Interviewer: The target is the bacterial peptide methionine sulfoxide reductase MsrA: MPRLLTLLLCLCPILAMAQQTATATFAGGCFWCMEQPFDQLPGVISTTVGYTGGKTKTPTYKAVSGGKTGHTEAVQIVYDPSKVSYKELLAIYWRNIDPTVSNKQFCDKGSQYRAEIFYHNQQQKQLAQQSKQDIINSKQVPKVVTPITKASKFYPAEDYHQNYYEKNPVRYKLYRKLCGRDKRLDELWD

The starting nanobody, numbered sequentially, is: QVQLVESGGGLVQAGGSLRLSCAASGFTFSNVLMWWYRQAPGKEREWVAAIYSGTGSTWYADSVKGRFTISRDNAKNTVYLQMNSLKPEDTAVYYCNVHGYRSPSAGDDYWGQGTQVTVSA

Computed backbone of the complex, before any changes:
Amino acid sequence: MPRLLTLLLCLCPILAMAQQTATATFAGGCFWCMEQPFDQLPGVISTTVGYTGGKTKTPTYKAVSGGKTGHTEAVQIVYDPSKVSYKELLAIYWRNIDPTVSNKQFCDKGSQYRAEIFYHNQQQKQLAQQSKQDIINSKQVPKVVTPITKASKFYPAEDYHQNYYEKNPVRYKLYRKLCGRDKRLDELWD
Amino acid sequence: QVQLVESGGGLVQAGGSLRLSCAASGFTFSNVLMWWYRQAPGKEREWVAAIYSGTGSTWYADSVKGRFTISRDNAKNTVYLQMNSLKPEDTAVYYCNVHGYRSPSAGDDYWGQGTQVTVSA
């Protein structure tokens, strides 16, 4: 066998190992609330809260809060797929949203506060669709209307919004309690 | 439009007392979380106390617990901060705050212009 062919075989394993991280993007209303369940999860490298799913360029918090940009609040998760799977992220996602409603989540009304799964590839699409069907088949909730959509450009939110649950724990906990998010999640899933 | 107007600040000696007021208008005062924040020169704005207007439930930062009392008068759309046993480290501009929605990430924060509290040694 030529020594050149042996060199080509040695390079193939390096290319197969180049994919060390993956990206997931989820919307479920208040992105401060959506960041917390993922941010310190083993295998998650980073979380970023922001805006996606709309058509306007360079959206700001104020513009998105106005409800006319088409964007929704979302969390983008960079993770190590050898340590946590997309299927595991989906399981966490579903337990943290109300799948029975459109264009709102909990106390937040408007398309900018919708639940949505944004898939980045065909495997994510298939896994998301299967997870939705599994919840439908379980009959644990009366309906599942959460859309599954191809990911588009993600716009990071202002630094003030990143890791808010950690930076402002008392304010975060009080508003989350008054919104009734955890009470509703208990009604749906427990 | 939402307006918050703080008053009652001033110069006081350590160990003294002040009572701050925040007059609110432009929104329904019932069932909202009202806050007092403060900002010392060169420092980030920090929360001090909160009150839920619906039940009157209150929360305090550890640095002021036992010395400060937040209260409200829903008929006057007003929140108060009674500050006792004042220390030089309580010197700051004090701000009243309300959030337009109950959700932490929805809507806008509204702030007053602030009132200066200065505690001399």

Designer: All structures and binding effects discussed here are computed, not measured.

Interviewer: The first round makes Arg102→Ser and Ser103→Asp in the binder's CDR3 loop. Arg102 rests against the target's Leu178, and Ser103 hydrogen-bonds to its Asp108. What happens?

Designer: The pair is predicted to weaken binding, and the starting design stays the current lead. The variant has no reliable placement, so its contacts are unknown. An aspartate facing the target's Asp108 could be repelled.

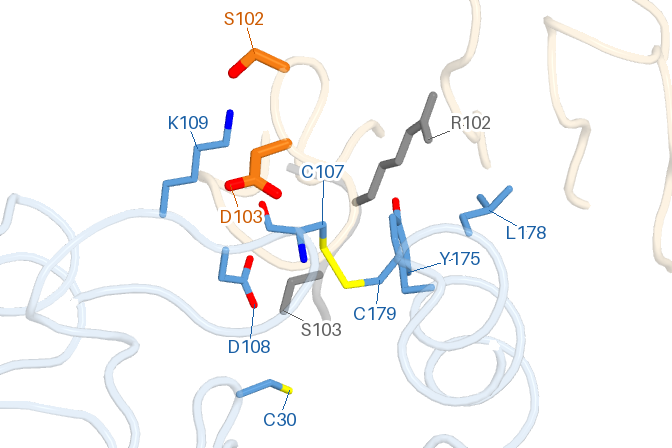
Arg102→Ser and Ser103→Asp overlaid on the earlier pose, with old side chains gray, new ones orange and target residues, including Asp108 and Leu178, blue. The close-ups each come from a single predicted structure, whose polar contacts are dashed; the text follows the consensus of the predictions, so the two can differ.

Interviewer: Next come Ser105→His and Gly107→Thr. Both old backbones hydrogen-bond to the target's Tyr61, and Ser105 also bonds to Glu73 and nestles against Cys30, Phe31 and Trp32.

Designer: These replacements are predicted to destabilize the complex and are dropped. The binding mode is uncertain, but larger side chains may crowd this close-fitting stretch.

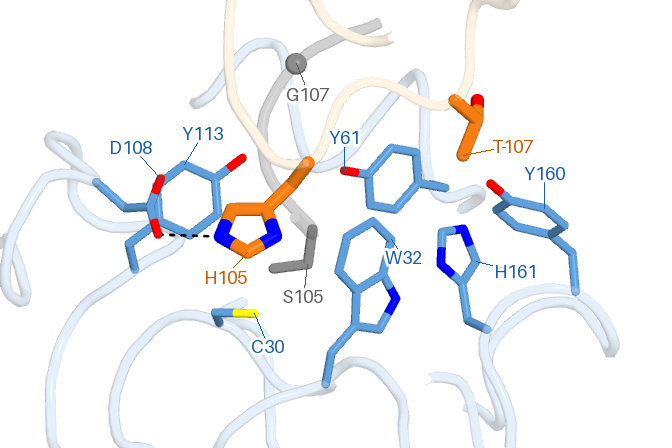
Ser105→His and Gly107→Thr near the target's Cys30, Trp32 and Tyr61.

Interviewer: What about Ser103→Gly with Gly107→Ala, at the residues bonded to the target's Asp108 and Tyr61?

Designer: Binding is predicted to weaken, with no dependable pose, so neither stays. Glycine lacks serine's hydroxyl, and alanine may restrict the loop's backbone.

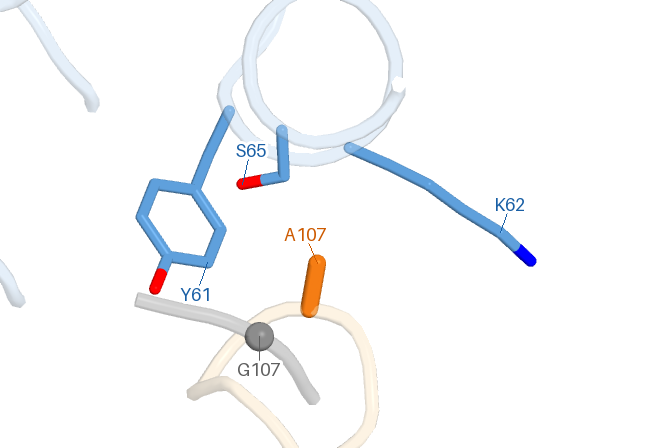
Gly107→Ala overlaid on the earlier pose, by the target's Tyr61, Lys62 and Ser65.

Interviewer: Then Pro104→Arg and Asp109→Trp. The proline lies against the target's Cys30, Trp32 and Tyr175, while the aspartate forms a salt bridge with Arg171.

Designer: That combination is predicted to destabilize the complex and is set aside. The geometry is unresolved, though tryptophan cannot supply a salt bridge, and arginine lacks proline's compact rigidity.

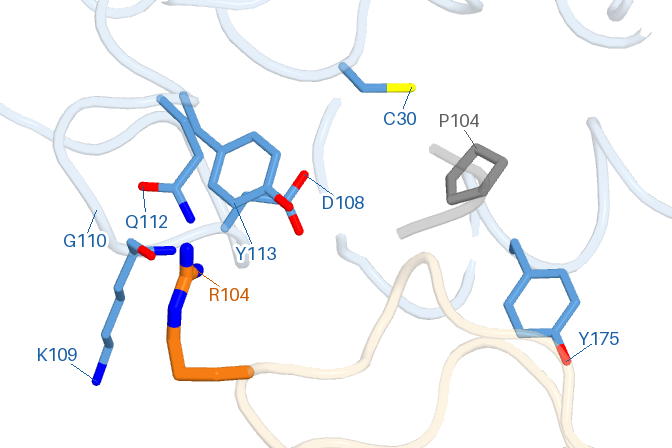
Pro104→Arg overlaid on the earlier pose, near the target's Cys30, Asp108 and Tyr175.

Interviewer: How do Ala50→Tyr and Ser105→Phe fare? Ala50, in CDR2, grazes the target's Leu174, and Ser105 sits among Cys30, Phe31, Trp32, Tyr61 and Glu73.

Designer: They are predicted to weaken binding, leaving the current lead in place. No clear pose emerges. As with histidine, a ring at 105 may be too bulky, but Tyr50 could also be responsible.

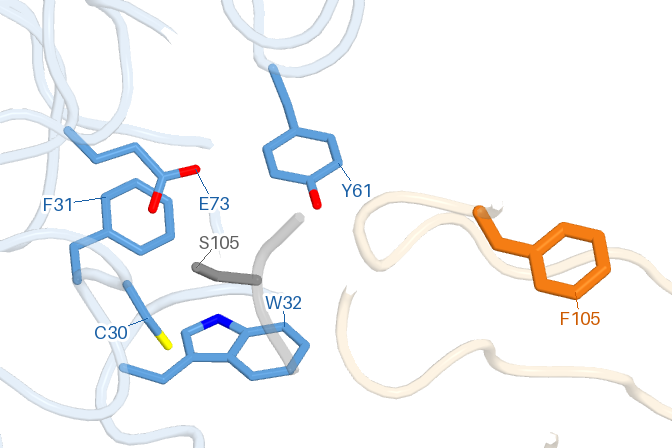
Ser105→Phe overlaid on the earlier pose, among the target's Phe31, Trp32 and Glu73.

Interviewer: Now Ser57→Glu in CDR2 and Tyr101→Arg in CDR3. The serine has no lasting contact, and the tyrosine only brushes the target's Tyr175.

Designer: Together they are predicted to strengthen binding greatly, and this becomes the current lead. Glu57 forms a salt bridge with the target's Lys177, and Arg101 hydrogen-bonds to the backbone of its Ser65. The binder's Ser105 loses its bond to Tyr61. Giving underused positions polar partners probably outweighs that loss.

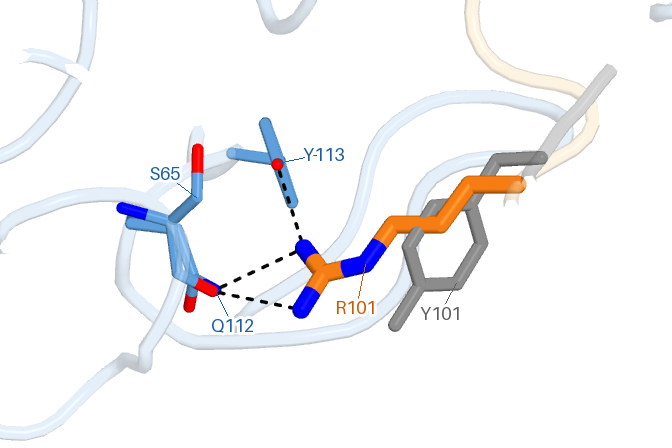
Tyr101→Arg with the target's Ser65, Gln112 and Tyr113.

Interviewer: On that design come His99→Met and Ala106→Pro in CDR3. His99 leans on the target's Tyr175, and Ala106 by now just skims Tyr61.

Designer: The pair is predicted to stabilize the complex, and both carry forward. The binder shifts, with Met99 against the target's Trp32, Arg171 and Tyr175, and Pro106 lightly touching Ser65 and Tyr113. Arg101 gains the target's Cys30 and Tyr61, and Trp59 gains Leu178. Leu33 loses its packing on Leu174 and Tyr175, and Trp35 its bond to Tyr175. Flexible methionine may fit the aromatic surroundings better, while proline may stiffen the loop.

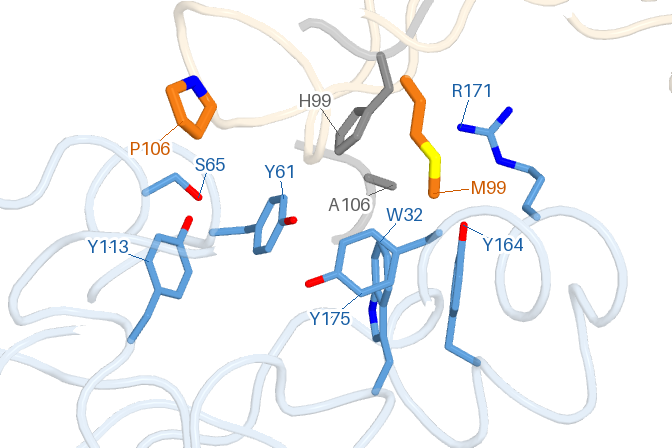
His99→Met and Ala106→Pro with the target's Trp32, Tyr113, Arg171 and Tyr175.

Interviewer: What of Glu57→Ser with Arg101→Phe? Glu57 pairs with the target's Lys177. Arg101 now lies along Cys30, Trp32 and Tyr175, hydrogen-bonds to Tyr61, and makes salt bridges with Glu73 and Asp108.

Designer: This round is predicted to weaken binding sharply and is discarded. In a shifted pose, Ser57 finds no steady partner and Phe101 meets the target's Cys107, Tyr175 and Leu178. Losing charge pairing at both positions is the likely cost.

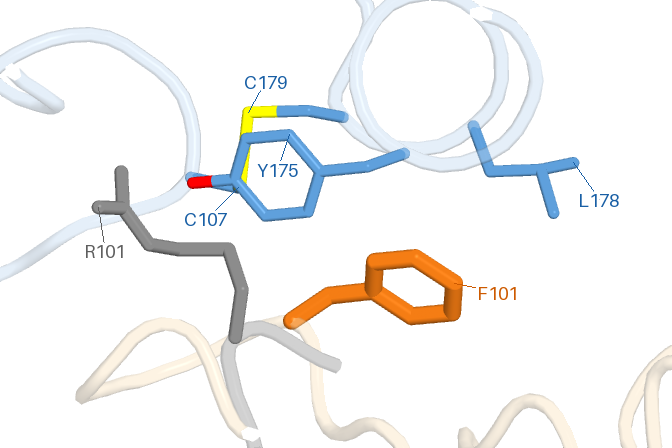
Arg101→Phe by the target's Cys107, Tyr175 and Leu178, with the old binder overlaid on the new pose.

Interviewer: Next are Ser53→Thr in CDR2 and Asn97→Glu in CDR3. Ser53 makes no regular contact, and Asn97 hydrogen-bonds to the target's Arg171.

Designer: The complex is predicted to be destabilized, so the current lead stands. Thr53 also has no regular contact, and Glu97 forms a salt bridge with Arg171. That looks favorable, so the contacts don't explain the result.

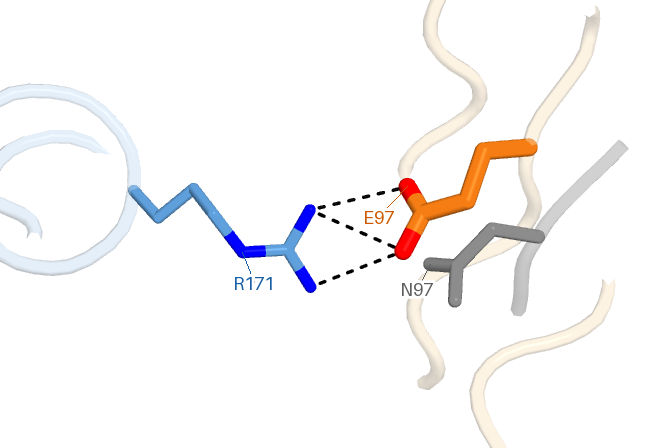
Asn97→Glu beside the target's Arg171.

Interviewer: And Tyr52→Asn with Arg102→Lys? The binder's Tyr52, in CDR2, covers the target's Leu178, while Arg102 now rests on Tyr175.

Designer: They are predicted to weaken binding substantially and are not kept. Lys102 still meets Tyr175, but Asn52 hardly reaches Leu178. The binder's Trp59 loses Leu178 too, and Arg101 loses its bridge to the target's Asp108. Uncovering the hydrophobic leucine plausibly contributes.

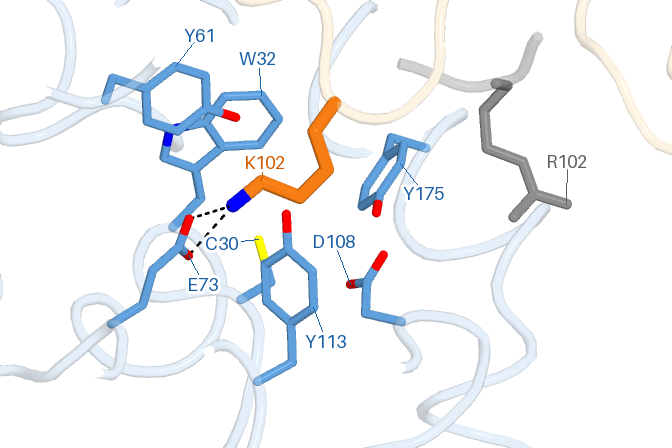
Arg102→Lys with the target's Trp32, Asp108 and Tyr175, the old binder overlaid on the new pose.

Interviewer: Then Arg102→His and Gly107→Asn, where the arginine lies on the target's Tyr175 and the glycine grazes Tyr61 and Ser65.

Designer: These are predicted to destabilize the complex markedly, and both are dropped. The pose changes: His102 bonds to the target's Tyr61 and Asp108, while Asn107 has no stable partner. The binder's Tyr37 and Asn97 lose their hydrogen bonds to Arg171, and Trp59 leaves Leu178. The new bonds apparently cannot compensate.

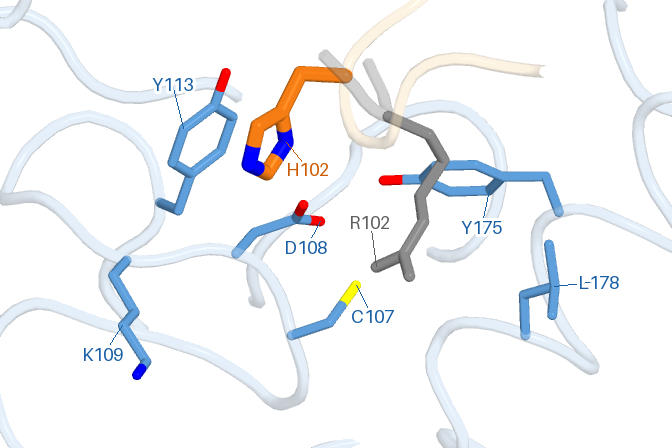
Arg102→His near the target's Asp108, Tyr113 and Tyr175.

Interviewer: How about Arg101→Ile and Asp109→Glu? Arg101 has its network around the target's Trp32, Tyr61, Glu73 and Asp108, and Asp109 pairs with Arg171.

Designer: Binding is predicted to stay about the same, so the current lead remains. Glu109 keeps the salt bridge. The binder shifts, Ile101 settles on the target's Tyr175 and Leu178, Arg102 moves to Cys107, and Pro106's backbone bonds to Tyr61. These contacts may offset the lost network, so arginine at 101 seems replaceable in this combination.

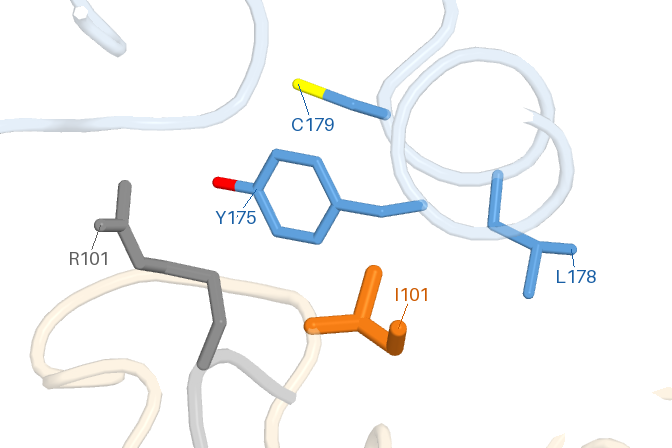
Arg101→Ile by the target's Tyr175 and Leu178, with the old binder overlaid on the new pose.

Interviewer: Next, Met99→Asn and Arg101→Pro. Met99 touches the target's Trp32, Arg171 and Tyr175, and Arg101 reaches Tyr61, Glu73 and Asp108.

Designer: This pair is predicted to weaken binding severely and is rejected. In the altered pose, Asn99 retains only Arg171, and Pro101 rests on the target's Leu178. The binder's Tyr37 and Asn97 again lose Arg171. Shorter side chains and a constrained backbone may unseat the loop.

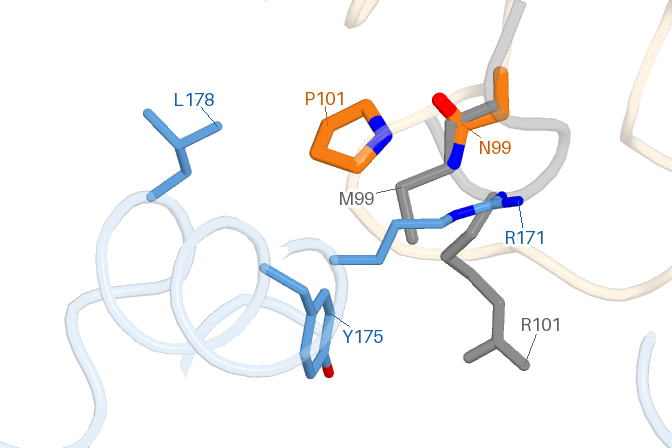
Met99→Asn and Arg101→Pro near the target's Arg171, Tyr175 and Leu178, with the old binder overlaid on the new pose.

Interviewer: What follows from Trp35→Ala and Glu57→Gly? Trp35, in CDR1, spans the target's Val170, Arg171 and Leu174, and Glu57 pairs with Lys177.

Designer: They are predicted to destabilize the complex greatly, so neither is retained. The binder can't be placed with confidence. Removing both a broad nonpolar surface and a charge probably leaves too little grip on that helix.

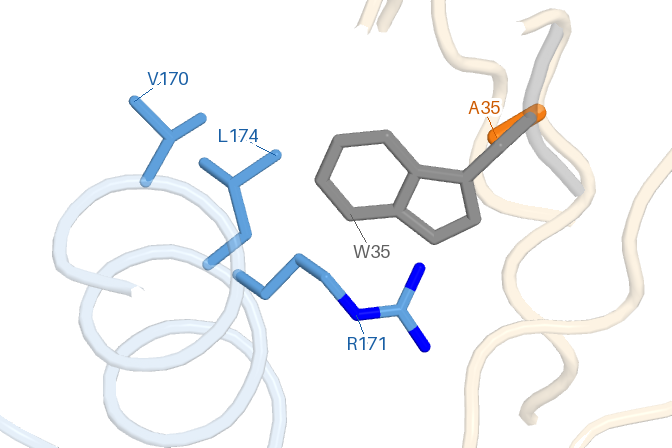
Trp35→Ala overlaid on the earlier pose, facing the target's Val170, Arg171 and Leu174.

Interviewer: And Trp35→Tyr with Met99→Lys? Both old residues contact the target's Arg171, with Trp35 also on Val170 and Leu174, and Met99 on Trp32 and Tyr175.

Designer: Binding is predicted to weaken a great deal, and the current lead holds. The pose is uncertain. Lysine would put positive charge beside Arg171, and tyrosine may cover less of the helix than tryptophan.

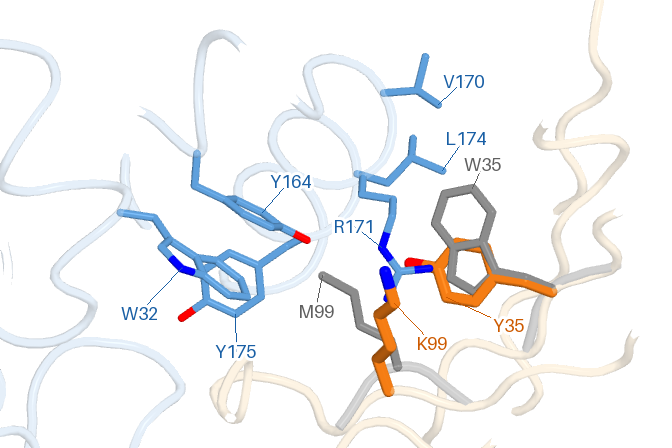
Trp35→Tyr and Met99→Lys overlaid on the earlier pose, near the target's Trp32, Arg171 and Tyr175.

Interviewer: Now Ser53→Thr with Arg102→Leu. Ser53 has no steady partner, and Arg102 lies against the target's Tyr175.

Designer: The replacements are predicted to strengthen binding, and both enter the current lead. Leu102 contacts the target's Tyr175 and Leu178, while Thr53 remains without a steady partner. A nonpolar side chain plausibly suits that patch, though neither replacement appears alone.

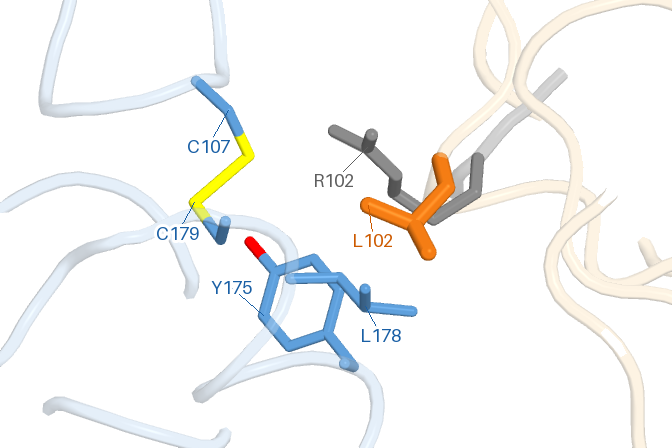
Arg102→Leu with the target's Tyr175, Leu178 and Cys179.

Interviewer: What about Leu33→Phe and Arg101→Tyr? Leu33, in CDR1, now meets the target's Leu174 and Leu178. Arg101 lies along Cys30, Trp32 and Tyr175 and bonds to Tyr61 and Glu73.

Designer: That round is predicted to destabilize the complex strongly and is dropped. No trustworthy pose results. Phenylalanine may crowd the leucines, and tyrosine cannot keep the salt bridge to Glu73.

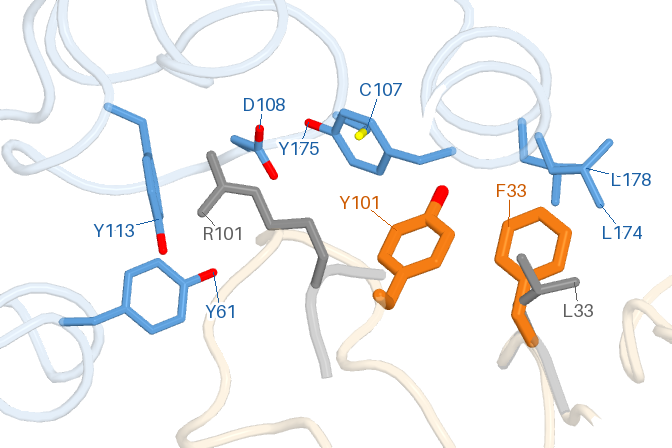
Leu33→Phe and Arg101→Tyr overlaid on the earlier pose, near the target's Tyr61, Leu174 and Leu178.

Interviewer: Which design comes out best overall?

Designer: The one carrying Ser53→Thr, Ser57→Glu, His99→Met, Tyr101→Arg, Arg102→Leu and Ala106→Pro. It is predicted to bind far more strongly than the start, with a confidently modelled interface. Its sequence is: QVQLVESGGGLVQAGGSLRLSCAASGFTFSNVLMWWYRQAPGKEREWVAAIYTGTGETWYADSVKGRFTISRDNAKNTVYLQMNSLKPEDTAVYYCNVMGRLSPSPGDDYWGQGTQVTVSA

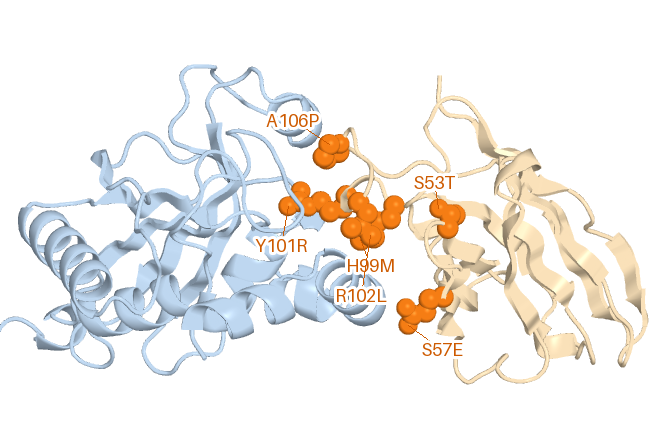
The final complex, target pale blue and binder pale orange, with side chains that differ from the start as orange spheres.

Interviewer: So what does this target want from a binder?

Designer: The predictions favor nonpolar cover for the target's helical Val170, Leu174, Tyr175 and Leu178. That comes from aromatics at the binder's Trp35, Trp47, Tyr52 and Trp59, and aliphatic chains at Leu33, Met99 and Leu102, with Pro106 resting on the target's Tyr113.

They also favor partners for the target's charges. Its Arg171 takes hydrogen bonds from the binder's Tyr37 and Asn97 and a salt bridge from an acid at 109. Its Lys177 pairs with Glu57, and its Glu73 with Arg101, although isoleucine at 101 is tolerated alongside Glu109.

They disfavor combinations that shrink the binder's Trp35 or Tyr52, remove Glu57, put asparagine or lysine at 99, or enlarge Ser105 or Gly107. Even a new salt bridge, as with Glu97, need not help. Since the replacements all come in pairs, these preferences for single positions remain inferences.